# Designing a nanobody against a PaaI family thioesterase

The nanobody covers a patch of a PaaI family thioesterase where helices near the N-terminus meet the edge of a sheet. This surface offers exposed leucines, scattered charges and backbone groups available for hydrogen bonding.

Target sequence: MKETNSSILKLVGNDHFSTYCHIELLDVSPGYAKARMLISNEHLNGFGTVHGGAIFTLADFVFGSASTAHGRIAVAINCSIAYLKAAKQGYLTAEAKEIYIGYKLATYIVTITNEENEPIATFQGTAYRKGEKIEELIA

Starting nanobody: QVQLVESGGGLVRTGGSLRLSCAASGSTSYLQSMKWYRQAPGLQREWIATIYLNGITNYASSVEGRFTGSRENEETVYLYLNNLEPEDTAVYYCEVYNLKSKEFYWGQGTQVTVSS

Co-folded model of the target and the binder:
Amino acid sequence: MKETNSSILKLVGNDHFSTYCHIELLDVSPGYAKARMLISNEHLNGFGTVHGGAIFTLADFVFGSASTAHGRIAVAINCSIAYLKAAKQGYLTAEAKEIYIGYKLATYIVTITNEENEPIATFQGTAYRKGEKIEELIA
Amino acid sequence: QVQLVESGGGLVRTGGSLRLSCAASGSTSYLQSMKWYRQAPGLQREWIATIYLNGITNYASSVEGRFTGSRENEETVYLYLNNLEPEDTAVYYCEVYNLKSKEFYWGQGTQVTVSS
Repeated sequence: MKETNSSILKLVGNDHFSTYCHIELLDVSPGYAKARMLISNEHLNGFGTVHGGAIFTLADFVFGSASTAHGRIAVAINCSIAYLKAAKQGYLTAEAKEIYIGYKLATYIVTITNEENEPIATFQGTAYRKGEKIEELIA
Repeated sequence: QVQLVESGGGLVRTGGSLRLSCAASGSTSYLQSMKWYRQAPGLQREWIATIYLNGITNYASSVEGRFTGSRENEETVYLYLNNLEPEDTAVYYCEVYNLKSKEFYWGQGTQVTVSS
């Protein structure tokens, strides 16, 4: 985990939407990422629970981090999410794990849990892997 | 490993202002956001601000509009405390997470005291 991690740090440091959502990266390596999101009032829907879009953003963040950690630019082409339990406060934690990686496609499962390790959501995403390297995008 | 040093605390009257700083040293290439917390006597430590690498800063509602965070570089951040009130009296800490060590690091804290 050398130059690739430094490139990932620069990429996540420039991600305005995830930082606006209070998302913090906790671990990243090729095919794996873990992050947490501190719930704030800006995350809440009209019922006072965390907005499904905020949960999706957290899942998408770790999905993107895990896929790009291989060093190639990867873009999402399909994502689906199932919401299992409402959340209101505290930290949500997301963990992305790679199921499959080929030359062009890679697929990930993300789990999101609350501070009591109860499942909040599950997410599946497929990324298209481009030929360009991350270093070329942010250099 | 990472060392954090807070500074800039002191005694100030109600309505006054202070600038706190937090400086990281050591293995700083893997730092992400730097966070400010405070702890008043007898209370739990309270999150007050997160300053990201891109300069975006998120604030707790208790200090929004009065406190401003800024980043000088990857190793140094500031917290400007304005319109201070006695309830802002606390030890102010900074915290950082290092992605390589996967550990949280804390500074020793700097005391802010707001007198009537």

All structures here are predicted, and each outcome is computed from the modelled interface rather than measured. Numbering runs sequentially along each chain, without an antibody scheme. Target residues are always marked as such, and all others belong to the nanobody. Each design is compared with the baseline, the best design so far.

1. What does p.Ser33Thr do in CDR1? Result: the ranking is essentially unchanged, and the starting nanobody remains the baseline. Serine and threonine both only graze target Glu24, so the added methyl group seems to find little to do.

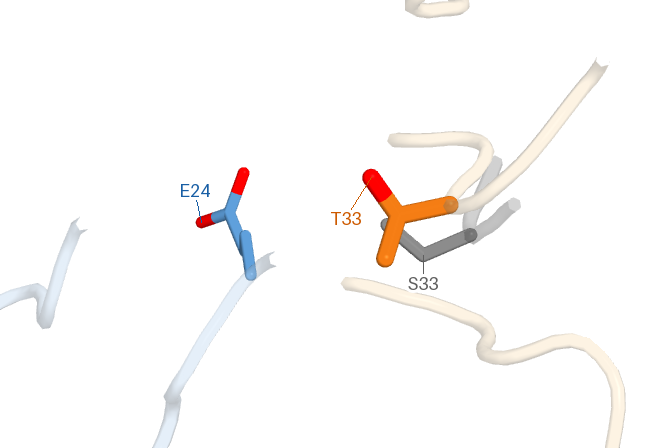
The p.Ser33Thr site beside target Glu24, with the old side chain gray, the new one orange and the target blue. Dashes in these pictures mark polar contacts in a single prediction; the description keeps to bonds found in a majority of the models.

2. How does p.Ile56Arg fare in CDR2? Result: the design is predicted to bind far more tightly and becomes the baseline. Isoleucine rests against target His16 and Thr19, whereas arginine lies along target Thr19 and Tyr20. Nearby, Tyr52 gains a hydrogen bond to the backbone of target Ile23, and Leu53 meets target Asn14 through packing and its own backbone. The longer side chain may help the whole loop settle.

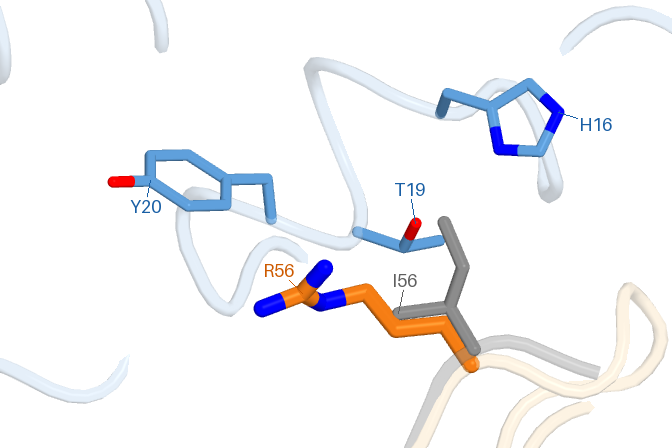
The p.Ile56Arg site with target His16, Thr19 and Tyr20.

3. What follows from combining p.Leu53Arg, p.Tyr97Asn and p.Phe104Ser? Result: the calculation strongly disfavors the set, and it is dropped. Arg53 brings a positive charge close to target Lys10. In CDR3, Asn97 hydrogen-bonds to the backbone of target Leu25 and Leu26 but lacks tyrosine's packing, while Ser104 gives up phenylalanine's contact with target Arg36. Repulsion and lost packing could both contribute.

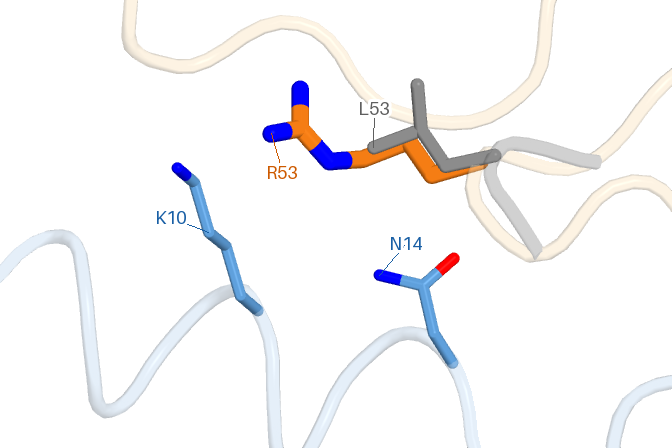
The p.Leu53Arg site with target Lys10 and Asn14.

4. What about p.Tyr97Thr alone? Result: the design ranks far lower, so Tyr97 stays. Tyrosine lies against target Leu26 and hydrogen-bonds to its backbone. With threonine, the nanobody cannot be placed reliably. The short side chain probably cannot span the same gap.

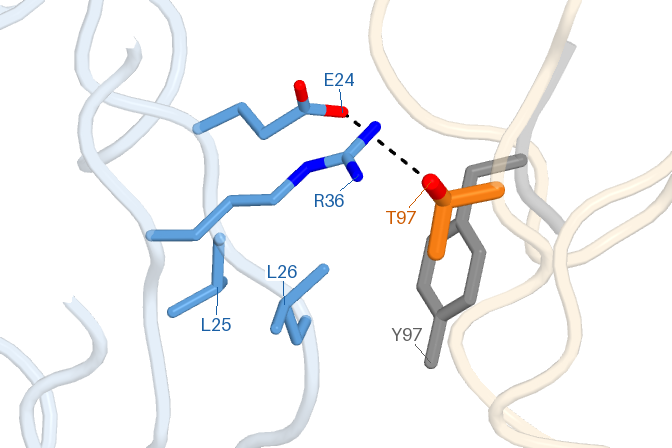
The p.Tyr97Thr site with target Glu24, Leu25, Leu26 and Arg36.

5. How do p.Lys35Arg, p.Asn58Thr and p.Tyr97Phe act together? Result: predicted binding is much weaker, and the baseline holds. Arg35 keeps the salt bridge to target Glu24 but loses the hydrogen bond to target Tyr91. Thr58 still touches target His22, and Phe97 target Leu26, but their respective bonds to the backbone of target Thr19 and Leu26 disappear. This suggests that packing alone does not replace these polar links, though their separate costs are unknown.

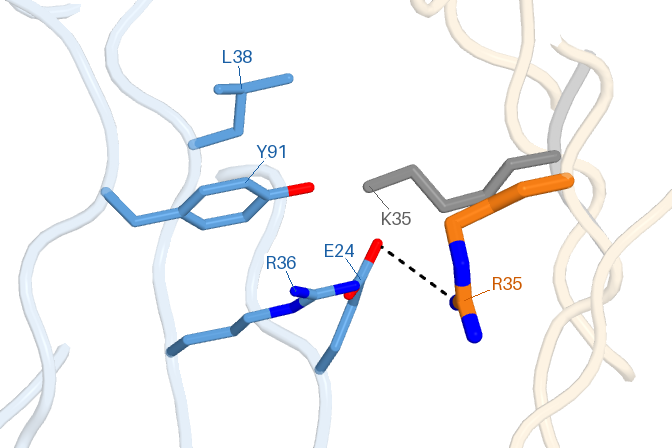
The p.Lys35Arg site with target Glu24, Arg36, Leu38 and Tyr91.

6. Does p.Gln32Ile change the ranking? Result: the design ranks about level and is not adopted. Glutamine only brushes target Asn14 and Leu25. Isoleucine sits against target Lys10 and Gly13, and its backbone hydrogen-bonds to target Asn14. The contacts do not explain why this closer fit brings no gain.

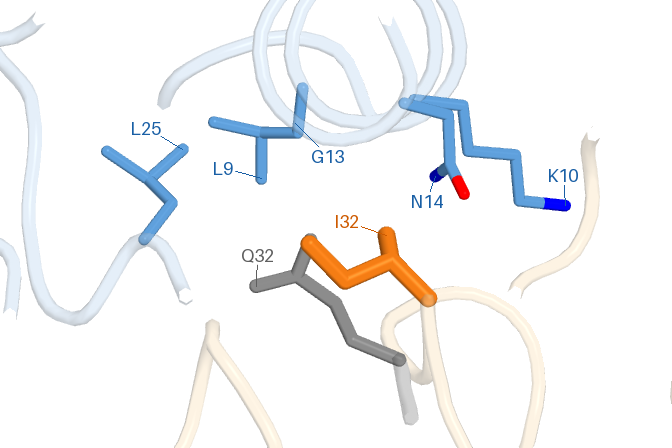
The p.Gln32Ile site with target Leu9, Lys10, Gly13, Asn14 and Leu25.

7. What happens when CDR2 takes p.Tyr52Val, p.Leu53Arg and p.Asn58Gln? Result: the combination is computed to be highly unfavorable and is discarded. Val52 still touches target Thr19 but cannot bond to the backbone of target Ile23. Arg53 loses hold of target Asn14, while Gln58 preserves asparagine's contacts. Elsewhere, Lys35 loses its salt bridge to target Glu24 and its bond to target Tyr91, so the disturbance appears to spread beyond the loop.

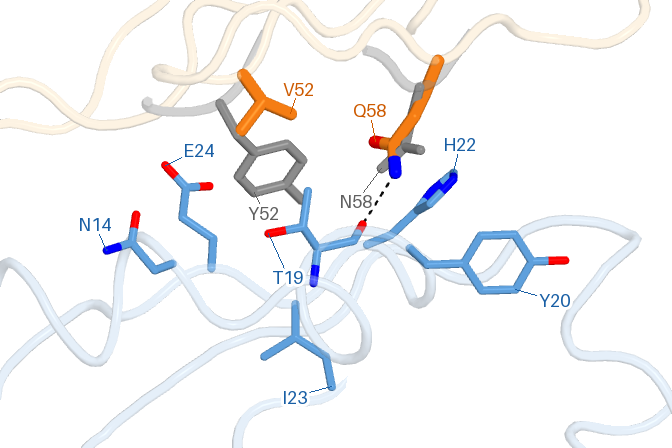
The p.Asn58Gln and p.Tyr52Val sites with target Asn14, Thr19, Tyr20, His22, Ile23 and Glu24.

8. Where does p.Tyr30His leave the design? Result: it ranks lower, and Tyr30 is retained. Tyrosine packs against target Leu9, which histidine scarcely reaches, and Tyr52 also loses its bond to the backbone of target Ile23. A smaller, more polar ring is plausibly a poorer partner for leucine.

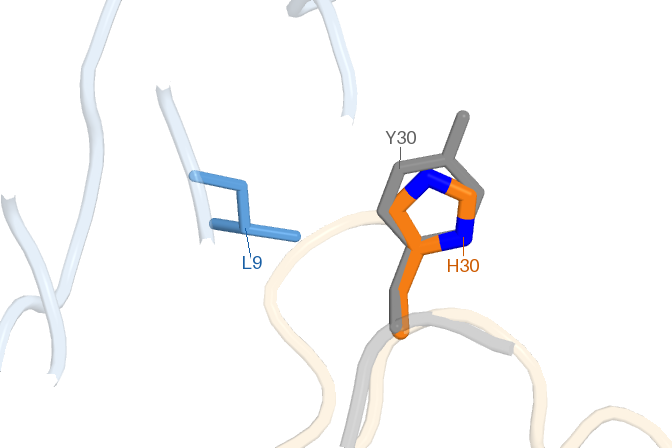
The p.Tyr30His site with target Leu9.

9. What comes of p.Tyr52Phe, p.Asn58Arg and p.Phe104Arg? Result: the design is predicted to bind more tightly, and all three mutations enter the baseline. Phe52 gives up tyrosine's hydrogen bond but extends its packing from target Thr19 to target His22, Ile23 and Glu24. Arg58 trades the backbone bond at target Thr19 for one at target Tyr20, hydrogen-bonds to target Ser40 and forms a salt bridge with target Glu42. Thr50 also engages target His22. Arg104 replaces packing against target Arg36 with a nearby like charge, a possible cost that the CDR2 gains may outweigh.

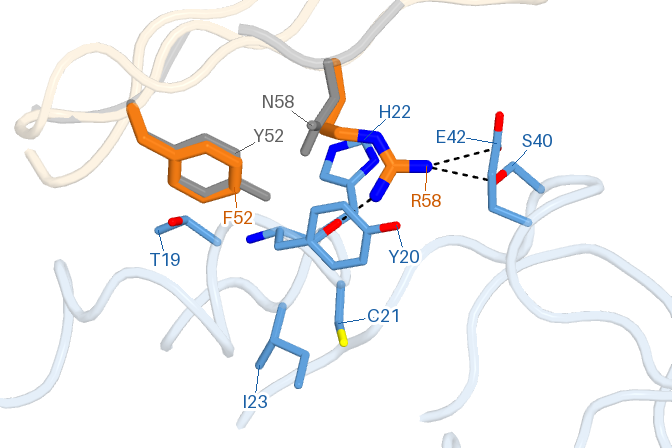
The p.Asn58Arg and p.Tyr52Phe sites with target Thr19, Tyr20, His22, Ile23, Ser40 and Glu42.

10. How do p.Arg58Lys, p.Tyr97Gly and p.Lys100Arg fare? Result: the design ranks far lower and is set aside. Its placement is too uncertain to show whether the salt bridges from position 58 to target Glu42 and from position 100 to target Glu3 survive. Both swaps conserve charge, whereas glycine removes the ring beside target Leu26. That loss is a plausible cause given design 4, but is not isolated here.

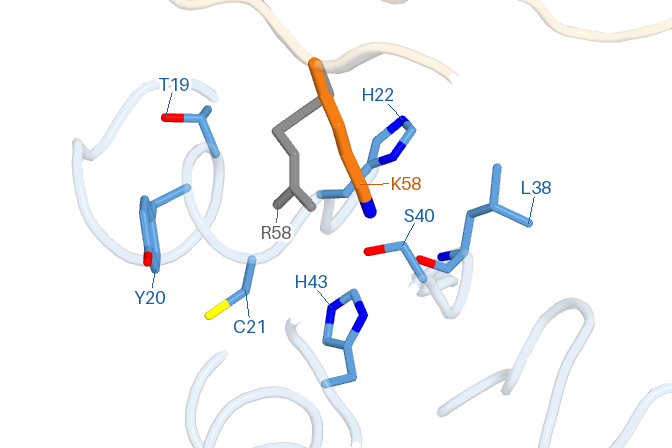
The p.Arg58Lys site, laid onto the earlier design's pose, with target Thr19, Tyr20, His22, Leu38 and Ser40.

11. What is the effect of p.Phe52Ser, p.Arg58Leu and p.Tyr97Ala? Result: the calculation strongly disfavors them, leaving the baseline in place. They remove the rings that meet target His22 and Leu26, along with the charge that pairs with target Glu42. No dependable binding arrangement emerges, so blaming those losses remains an inference.

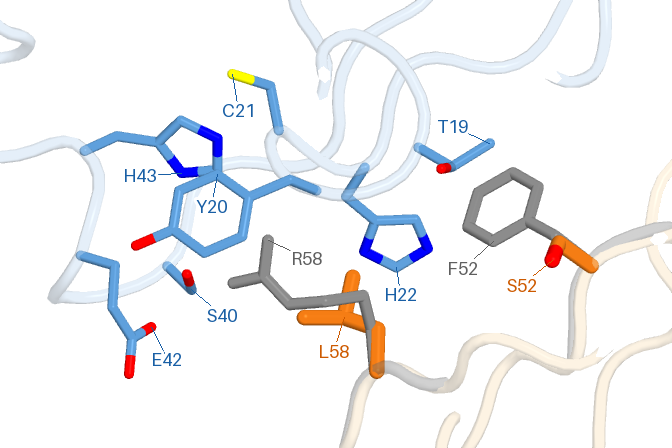
The p.Arg58Leu and p.Phe52Ser sites, laid onto the earlier design's pose, with target Thr19, Tyr20, His22, Ser40 and Glu42.

12. Where do p.Gln32Ile, p.Phe52Trp and p.Arg58Asn lead? Result: the design ranks higher and becomes the baseline. Ile32 keeps glutamine's contact with target Gly13 and adds target Lys10 and Asn14. Trp52 covers the same target residues as phenylalanine with a larger ring. Asn58 recovers its bond to the backbone of target Thr19 while surrendering arginine's polar contacts. Fuller packing may explain the gain, but no single mutation can be credited, and Ile32 alone is neutral in design 6.

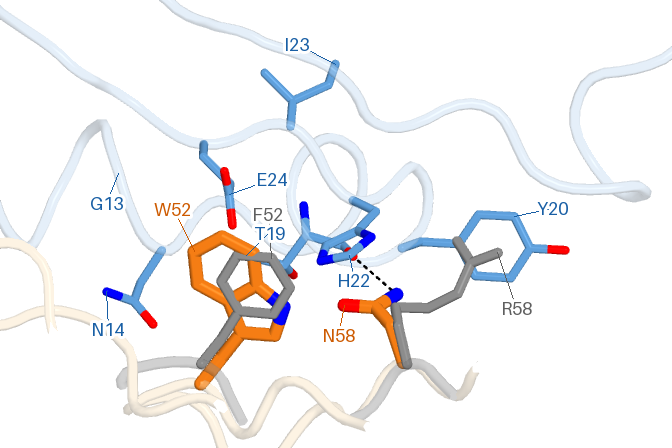
The p.Phe52Trp and p.Arg58Asn sites with target Asn14, Thr19, Tyr20, His22, Ile23 and Glu24.

13. What do p.Leu31Val, p.Leu53Phe and p.Asn54Asp do together? Result: the design is predicted to bind far more weakly and is not kept. Contacts at positions 31 and 53 hardly change. Asn54 hydrogen-bonds to target Asn14 and Thr19, whereas Asp54 only skims target Asn14 and His16. Trp52 also leaves target His22, Ile23 and Glu24. Aspartate lacks the amide's hydrogen-bond donor, which may unseat the loop.

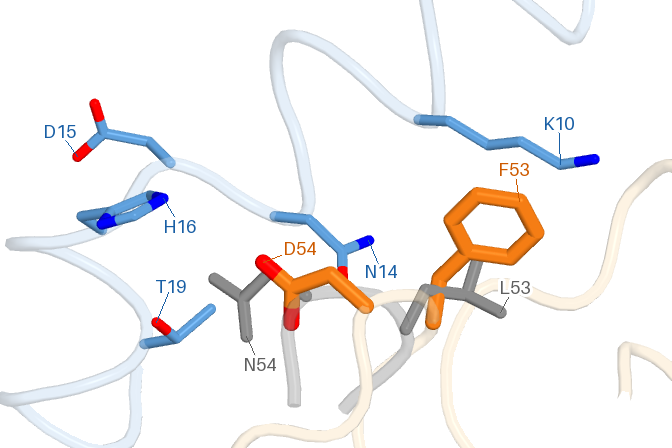
The p.Asn54Asp and p.Leu53Phe sites with target Lys10, Asn14, Asp15, His16 and Thr19.

14. How does the design respond to p.Ile32Phe, p.Arg56Lys and p.Tyr97Lys? Result: the set is computed to be very unfavorable, and the baseline stands. The modelled complex is too uncertain to assign new contacts. Phenylalanine might crowd target Gly13, Lys56 might miss arginine's bonds to target His16 and Thr19, and Lys97 offers target Leu26 no ring.

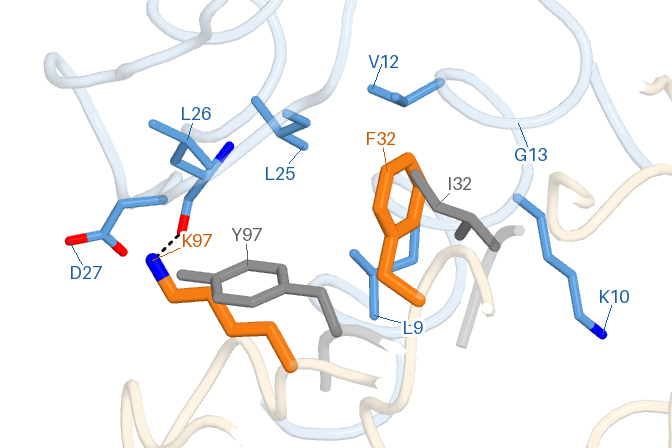
The p.Ile32Phe and p.Tyr97Lys sites with target Leu9, Lys10, Gly13, Leu25, Leu26 and Asp27.

15. What does p.Leu31Phe do in CDR1? Result: predicted binding is about the same, and Leu31 stays. Leucine only grazes target Lys10, and phenylalanine finds no consistent partner, suggesting that this position is peripheral.

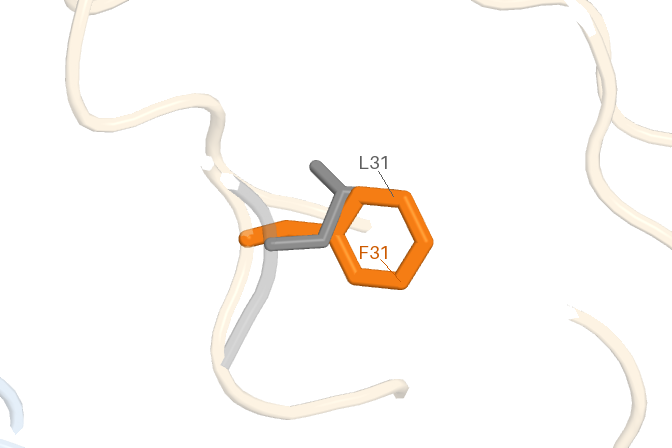
The p.Leu31Phe site, with no target residue close enough to draw.

The best design overall is design 12, which carries p.Gln32Ile, p.Tyr52Trp, p.Ile56Arg and p.Phe104Arg relative to the start. It ranks far above the starting nanobody, and its interface is predicted with confidence.

Final nanobody: QVQLVESGGGLVRTGGSLRLSCAASGSTSYLISMKWYRQAPGLQREWIATIWLNGRTNYASSVEGRFTGSRENEETVYLYLNNLEPEDTAVYYCEVYNLKSKERYWGQGTQVTVSS

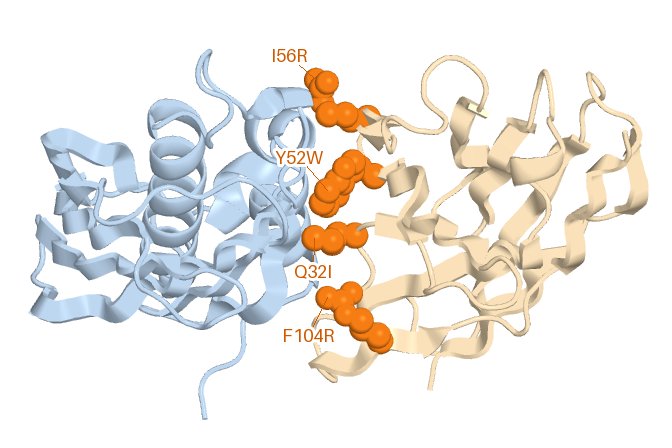
The whole final complex, with the target pale blue, the nanobody pale orange and side chains that differ from the start as orange spheres.

What does this target want from a binder? The predictions favor arginine at 56, lying along target Thr19 and Tyr20, and tyrosine at 97, offering target Leu26 both a ring and a hydrogen bond. They also prefer tyrosine to histidine at 30, beside target Leu9. Single mutations support each of these choices.

Evidence from combinations is less direct. It favors a large aromatic residue at 52, spanning target Thr19 and His22 to Glu24, asparagine at 54 beside target Asn14, and lysine at 35 opposite target Glu24. Position 58 accommodates asparagine or arginine, each bonding to the target backbone. Ile32 and Arg104 are carried along without demonstrated benefits of their own, while Trp47, Leu99 and Lys102 make contacts that remain untested.

The predictions disfavor every design that replaces Tyr97, as well as the combinations that put a small residue at 52, arginine at 53 or aspartate at 54.